Q: What is the target, and where does the binder sit?

A: It is a YCII-related domain-containing protein from the Sinorhizobium/Ensifer group. The site is a largely hydrophobic stretch of strands with neighbouring loops, and a 69-residue minibinder lies against it using its second and third helices. All structures and binding outcomes here come from computed predictions, not measurements.

Q: The target sequence is MNYLCQIWFETSAIEELSEEQQQKLTSDCRAYDDGLAEGGHLILAQALRAPATAKTVRTRDGKISVTDGPLAEIKEFLGGIILFRAESMDEALHIASRSPLARFAASFASGLQSLPARTRAAL

The starting binder is SEEDEEAEELREVLIEEAKEFAEENPGEEKSMVARILAEGLIQLFKRQNDTPEASLGQLEQVLDALAES

Backbone model:
């Protein structure tokens, strides 16, 4: 069964990391992802940039606008996703809890879910 | 209220972007992930009362990553 883990950060938790701590976190995440891939669990792992570096595109009444950067007062943001295979929710929780990013999650339980089995009804 | 209207406008924008992604990137799993993340961003927006621009920017990052995977 496939599982999606969304990793939502509190901005302050990430800002407290030194450059050395950030480098170690990046290295630990790569090792974690490699381990999942080697075990046949990994489908996709993606770290996301903080919203301050993103451009914003908006369509209103058929008009498109582009602005630089998000607003400065974001309290939580999506820091990453992991899509992976596991045999049960218990295994999925074990896998997700070992992510180096788990300690930064604002709400870890809301970030892990099974992807629904396809219904045979229309999709 | 203005906040409720803004949340509904954001929902429309994020859902439409996820639909466009699904049309451009065949794959049930990618489109399912896109819809789940769009909904999560809408719920975060409602909880934090942030700006729609932040939510849209994060969705676009995820969609770019999914397209490249």
């Amino acid at each position: 069964m496939n599982y999606l883990c969304q990793i939502w950060f509190e901005t302050s938790a990430i800002e407290e990391l030194s450059e050395e701590q950030q480098q170690k976190l990046t290295s630990d995440c790569r090792a974690y992802d490699d381990g999942l891939a080697e075990g046949g669990h990994l489908i996709l792992a993606q770290a996301l940039r903080a919203p301050a570096t993103a451009k914003t595109v908006r369509t209103r009444d058929g008009k498109i606008s582009v602005t630089d950067g998000p607003l400065a007062e974001i309290k939580e943001f999506l820091g990453g996703i992991i899509l992976f295979r596991a045999e049960s929710m218990d295994e999925a929780l074990h896998i997700a809890s070992r992510s180096p990013l788990a300690r930064f999650a604002a709400s870890f339980a809301s970030g892990l879910q099974s992807l629904p089995a396809r219904t045979r009804a229309a999709l | 209220s203005e906040e409720d209207e803004e949340a509904e406008e954001l929902r429309e924008v994020l859902i439409e972007e996820a639909k466009e992604f699904a049309e451009e990137n065949p794959g049930e799993e990618k489109s399912m992930v896109a819809r789940i993340l769009a909904e999560g961003l809408i719920q975060l927006f409602k909880r934090q009362n942030d700006t729609p621009e932040a939510s849209l920017g994060q969705l676009e990052q995820v969609l770019d990553a999914l397209a490249e995977s």

What does Leu37→Arg do in the binder?

A: It is predicted to diminish binding sharply. Leu37, in helix 2, rests on target Gln6 and Ile81, whereas the variant has no reliable placement. A long, charged side chain probably suits this sheltered spot poorly.

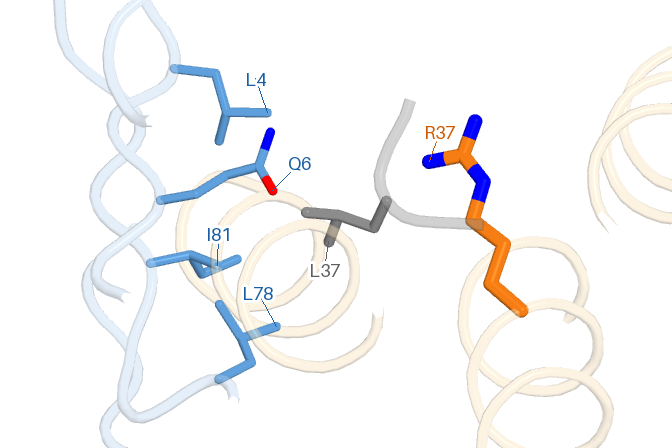
Leu37→Arg overlaid on the earlier pose near target Leu4, Gln6, Leu78 and Ile81, with the old side chain gray, the new one orange and target residues blue. Each close-up shows one of several predicted models, with close polar atoms joined by dashes; the description keeps to bonds found in a majority of the models.

Q: What about Gln61→Val, in helix 3?

A: This swap is predicted to be damaging. Gln61 lies against target Leu48 and Arg49 and hydrogen-bonds to the Arg49 backbone. Valine's side chain cannot make that bond, which may be why the variant finds no dependable pose.

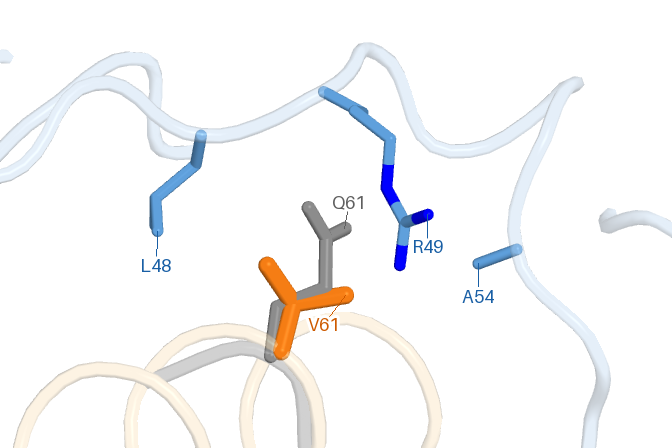
Gln61→Val overlaid on the earlier pose beside target Leu48, Arg49 and Ala54.

Q: How does Glu29→Phe + Gln48→His fare?

A: The pair is predicted to diminish binding. Glu29 hydrogen-bonds to target Asn2, while Gln48 touches target Lys75 and Glu76 and bonds to the Glu76 backbone. Both polar links are at stake, but the variant's placement is uncertain and neither swap can be singled out.

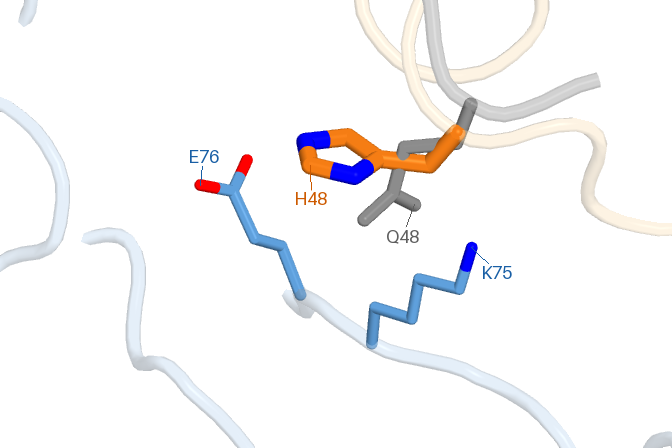
Gln48→His overlaid on the earlier pose beside target Lys75 and Glu76.

Q: And Leu44→Val + Gln58→Leu?

A: Together they are predicted to be damaging. Binder Leu44 covers target Trp8 and Glu76, and Gln58 meets target Pro51 and Leu78, hydrogen-bonding to the latter's backbone. Valine has less reach and leucine has no polar tip. Either could explain why no convincing complex emerges.

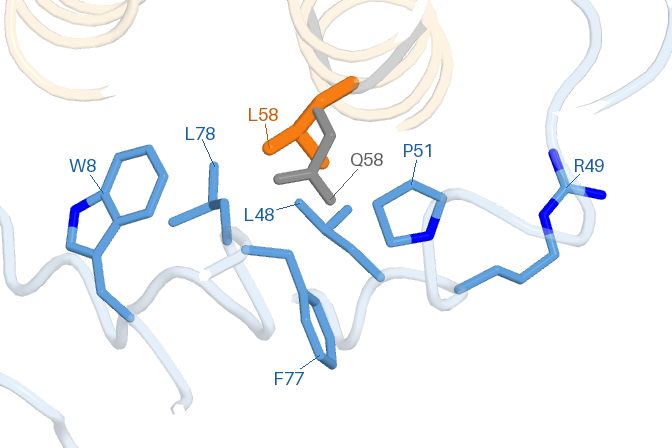
Gln58→Leu overlaid on the earlier pose among target Trp8, Arg49, Pro51 and Leu78.

Q: What happens with Met32→Glu?

A: It is predicted to boost binding, giving a new best design so far. Met32, in helix 2, leans on target Leu115 and Pro116. The binder now shifts so that Glu32 and Glu29 touch target Leu112, while Val33 leaves target Leu83. These contacts do not readily explain why a charged residue helps.

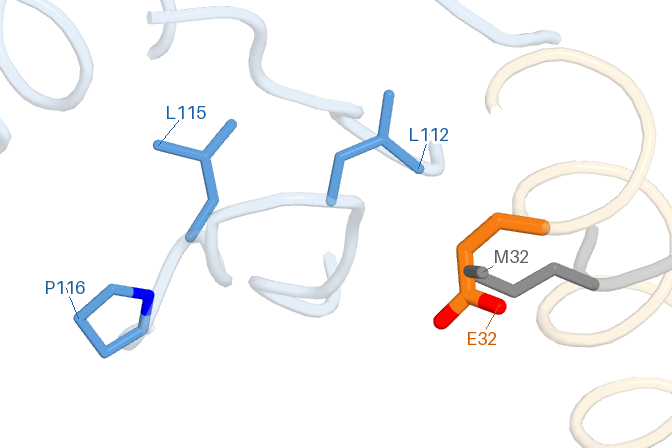
Met32→Glu with target Leu112, Leu115 and Pro116.

Q: With Glu32 in place, what does Gly40→Ser do?

A: The swap is predicted to be advantageous and is kept. Gly40 only grazes target Trp8, but serine sits against that ring and hydrogen-bonds to target Gln6. Its small hydroxyl seems to fill a gap and satisfy a polar partner. The pose moves again: Glu29 and Ile36 reach target Leu115 and Gln113, the Leu112 contacts disappear, and Leu41 eases away from Trp8.

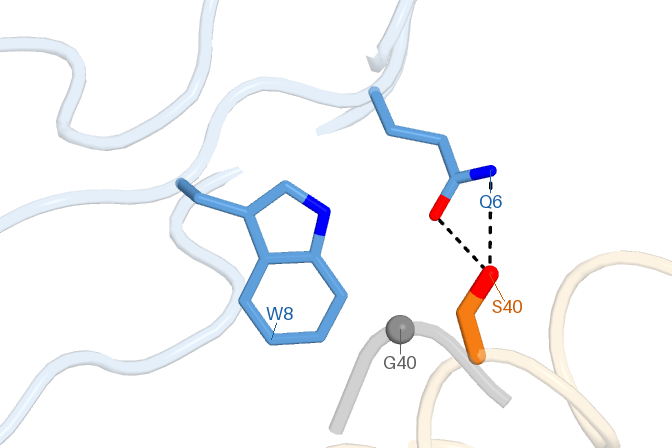
Gly40→Ser with target Gln6 and Trp8.

Q: How about Gln48→Leu?

A: This is predicted to be severely damaging. At the end of helix 2, leucine still touches target Glu76 and trades Lys75 for Ile74, but the hydrogen bond to the Glu76 backbone is gone. Hydrophobic contact apparently cannot replace it, even with binder Val62 now reaching target Ile81.

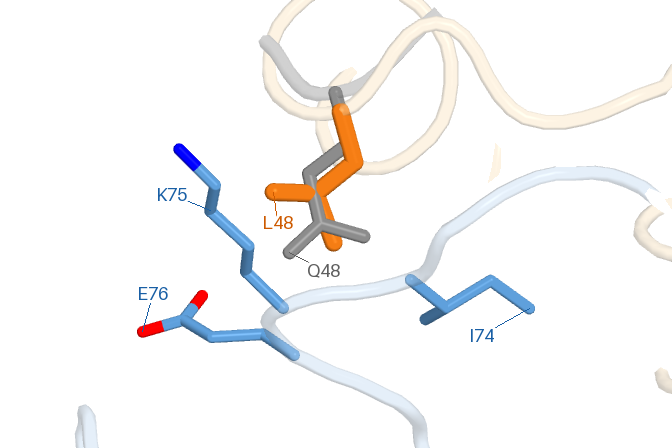
Gln48→Leu with target Ile74, Lys75 and Glu76.

Q: What does the trial of Glu29→Tyr show?

A: It is predicted to be tolerated, with no clear gain, so Glu29 stays. Near the start of helix 2, glutamate bonds to target Asn2 and touches Leu115. Tyrosine lies on target Ile43 and Leu83 instead, seemingly an even trade.

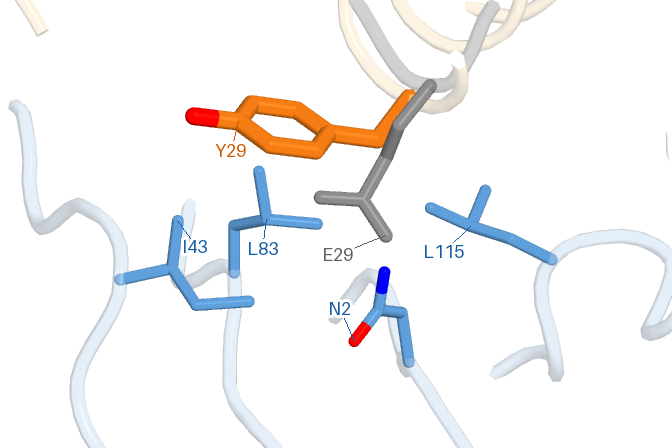
Glu29→Tyr, with the old binder overlaid on the new pose, near target Asn2, Ile43, Leu83 and Leu115.

Q: And Val62→Ser, in helix 3?

A: Serine is predicted to diminish binding greatly. Val62 nestles against target Leu48, while Ser62 hardly reaches that residue or Leu78. Binder Leu37, Ser40 and Ala54 also lose contacts, although Leu41 and Ser69 gain some. A small polar group probably leaves this hydrophobic patch poorly covered.

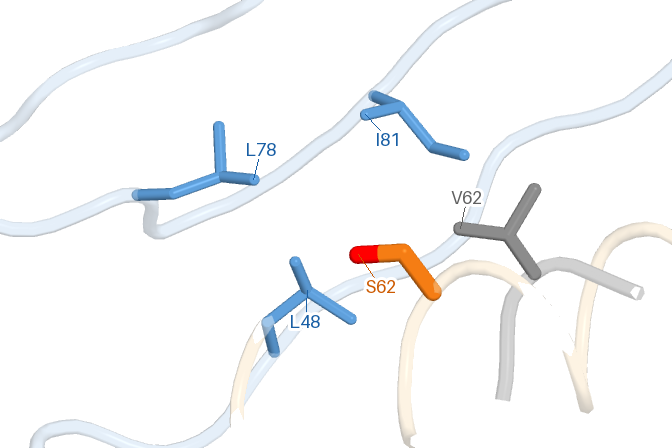
Val62→Ser with target Leu48, Leu78 and Ile81.

Q: What comes of Glu29→Trp?

A: It is predicted to be damaging. Like tyrosine, tryptophan gives up the bond to target Asn2 and settles on Ile43 and Leu83. The shared contacts do not explain the difference, though the larger ring may be harder to accommodate.

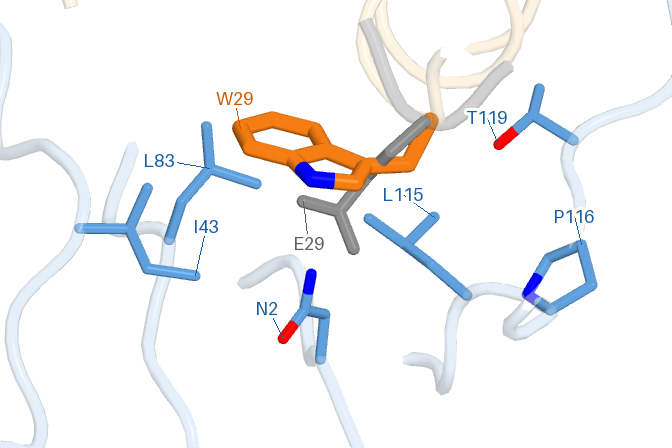
Glu29→Trp with target Asn2, Ile43, Leu83 and Leu115.

Q: How does Leu37→Ile turn out?

A: Isoleucine is predicted to boost binding and joins Glu32 and Ser40 in the best design so far. It keeps contact with target Gln6 but exchanges Ile81 for Leu78, which binder Gln58 also packs against anew. Unlike arginine, it keeps the position nonpolar, and its branching may fit the strands more closely than leucine's.

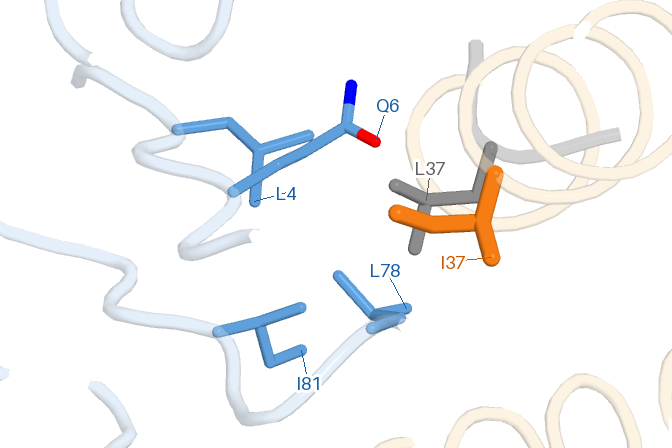
Leu37→Ile with target Leu4, Gln6, Leu78 and Ile81.

Q: What about Val62→Tyr + Ala65→Lys?

A: The combination is predicted to be highly damaging. Val62 contacts target Leu48 and Ile81, and Ala65 sits on target Leu44 and Gln46. Both replacements are much larger, and the variant cannot be placed with confidence. Crowding under helix 3 is plausible, from either swap or both.

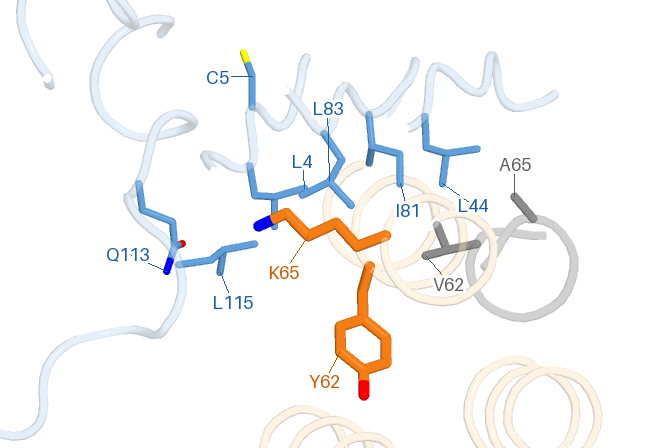
Val62→Tyr + Ala65→Lys overlaid on the earlier pose near target Leu4, Leu44, Ile81 and Leu83.

Q: And Glu2→Asp + Glu29→Gln?

A: These are predicted to leave binding essentially unchanged and are not kept. Binder position 2, in helix 1, has no lasting target contact with either residue. Gln29 preserves the hydrogen bond to target Asn2 and the contact with Leu115, suggesting that the negative charge is dispensable.

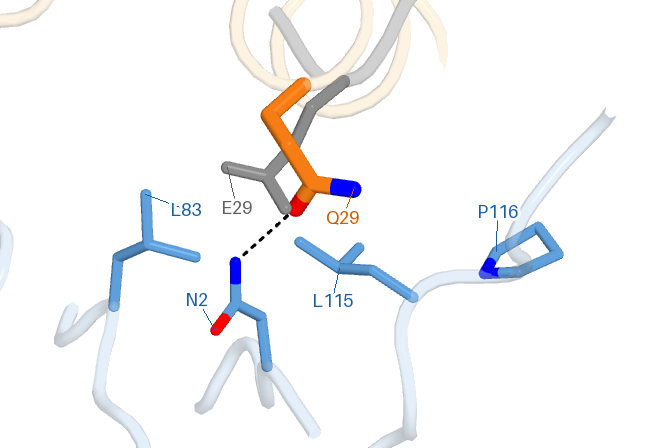
Glu29→Gln with target Asn2, Leu83, Leu115 and Pro116.

Q: What does Ala65→Val do?

A: It is predicted to diminish binding. Valine touches the same target residues as alanine, Leu44 and Gln46, so the contacts offer no explanation. The space may be tight, or valine's weaker preference for helices may matter.

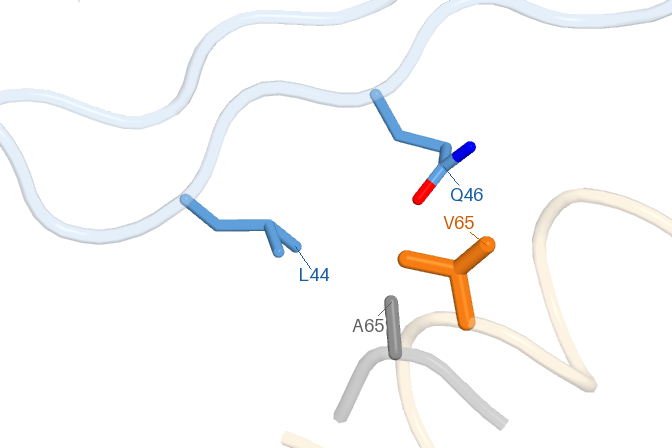
Ala65→Val with target Leu44 and Gln46.

Q: How does Leu41→Pro fare?

A: This swap is predicted to be very damaging. Leu41 only brushes target Trp8, yet the variant has no trustworthy pose. Proline lacks the backbone hydrogen a helix needs, so it probably distorts the middle of helix 2, which carries much of the interface.

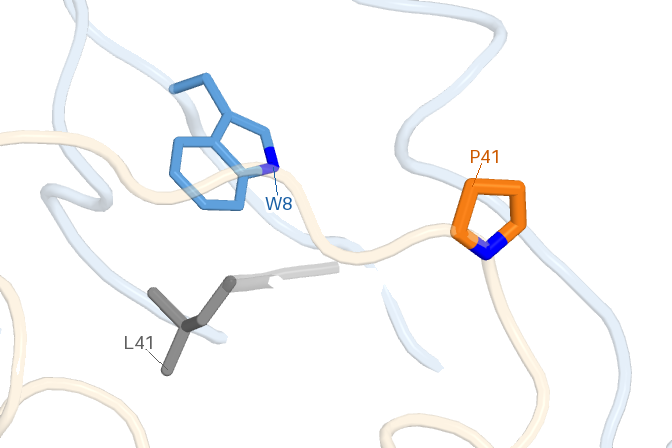
Leu41→Pro overlaid on the earlier pose beside target Trp8.

Q: What happens with Glu29→Tyr + Arg47→His?

A: The pair is predicted to be tolerated, leaving the best design so far as it is. Tyr29 again moves from target Asn2 and Leu115 to Ile43 and Leu83, and binder Val33 regains Leu83. Arg47's salt bridge with target Glu76 disappears, and histidine makes no consistent contact in its place.

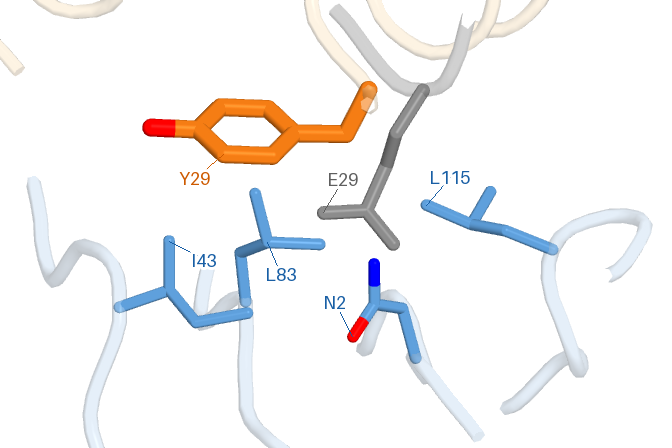
Glu29→Tyr with target Asn2, Ile43, Leu83 and Leu115.

Q: And Glu29→Tyr alone, now that Ile37 is present?

A: It is predicted to be neutral and is not carried forward. Tyr29 and Val33 make the same contacts as in the previous trial. Since the result is similar with Arg47 or His47, the salt bridge appears to contribute little.

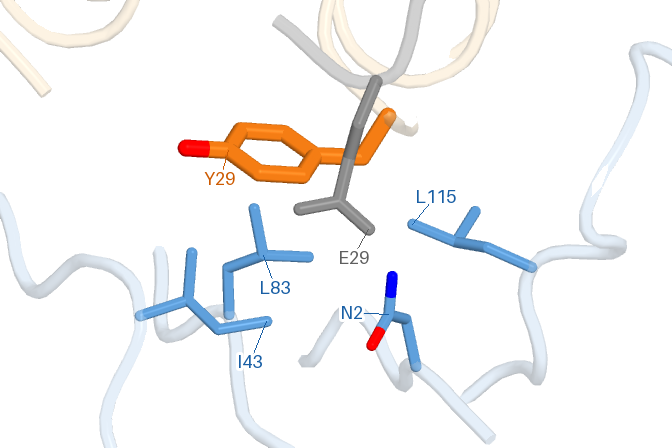
Glu29→Tyr beside target Asn2, Ile43, Leu83 and Leu115.

Q: What about Gln61→Ile?

A: Isoleucine is predicted to diminish binding steeply. It still touches target Leu48 and Arg49 and adds Gln46, but loses the hydrogen bond to the Arg49 backbone. Binder Leu44 and Gln58 also lose packing against target Glu76 and Leu78, respectively. Together with the valine result, this suggests that glutamine's amide matters, although both replacements are also less suited to a helix.

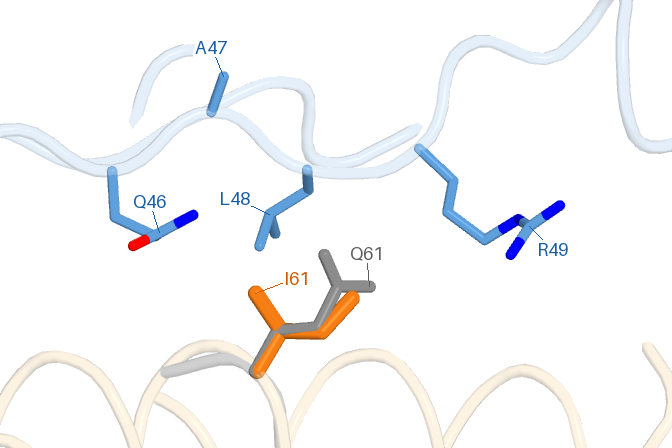
Gln61→Ile, with the old binder overlaid on the new pose, near target Gln46, Ala47, Leu48 and Arg49.

Q: How does Glu29→Leu + Thr51→Pro do?

A: The pair is predicted to be advantageous and is kept. Leu29 gives up the hydrogen bond and the Leu115 contact to pack against target Asn2 and Leu83, and Val33 also meets Leu83. Meanwhile, Gln48 loses target Lys75, and Gln58 loses a bond to the Arg49 backbone. Position 51 has no stable target contact before or after, but proline might stiffen the loop between helices 2 and 3. The credit cannot be assigned to either swap alone.

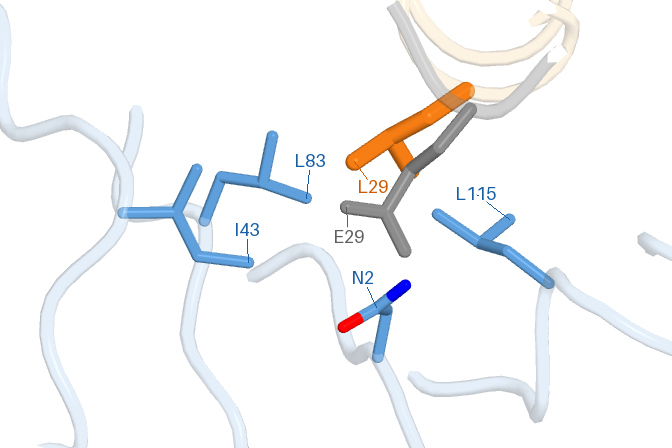
Glu29→Leu with target Asn2, Ile43, Leu83 and Leu115.

Q: Which design is best overall?

A: The one carrying Glu29→Leu + Met32→Glu + Leu37→Ile + Gly40→Ser + Thr51→Pro. It is predicted to bind far better than the start, with a confidently modelled interface.

Its sequence is SEEDEEAEELREVLIEEAKEFAEENPGELKSEVARIIAESLIQLFKRQNDPPEASLGQLEQVLDALAES

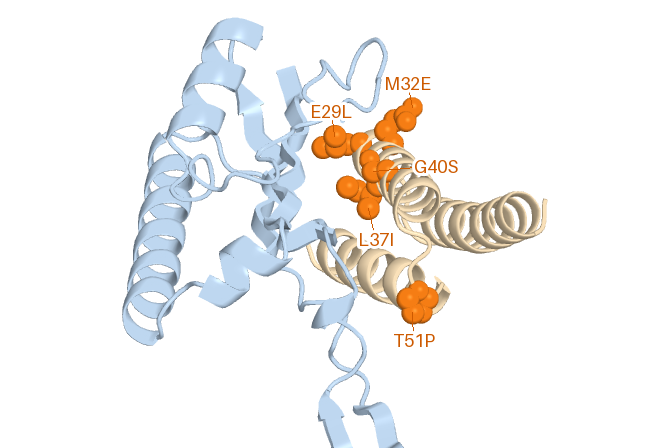
The final complex, with the target pale blue, the binder pale orange and side chains that differ from the start shown as orange spheres.

Q: What does this target want from a binder?

A: The predictions favor nonpolar side chains of modest size over the strands. On helix 2, Val33, Ile36 and Ile37 cover target Leu4, with Ile37 also reaching Gln6 and Leu78, and Leu44 lies on target Trp8. On helix 3, Val62 covers target Leu48, while Ala65 and Leu66 meet target Leu44.

They also favor well-placed hydrogen bonds: Ser40 to target Gln6, Gln48 to the Glu76 backbone, and Gln61 to the Arg49 backbone. Gln58 bonds to the Leu78 backbone too, though no trial isolates its importance.

The edges are more flexible. Position 29 accepts glutamate, glutamine or tyrosine, and leucine is favored in company with Pro51. Glutamate is preferred to methionine at 32, and the Arg47 salt bridge appears optional.

The predictions argue against arginine at 37, proline within helix 2, serine at 62, extra bulk at 65, tryptophan at 29, and hydrophobic replacements for Gln48 or Gln61.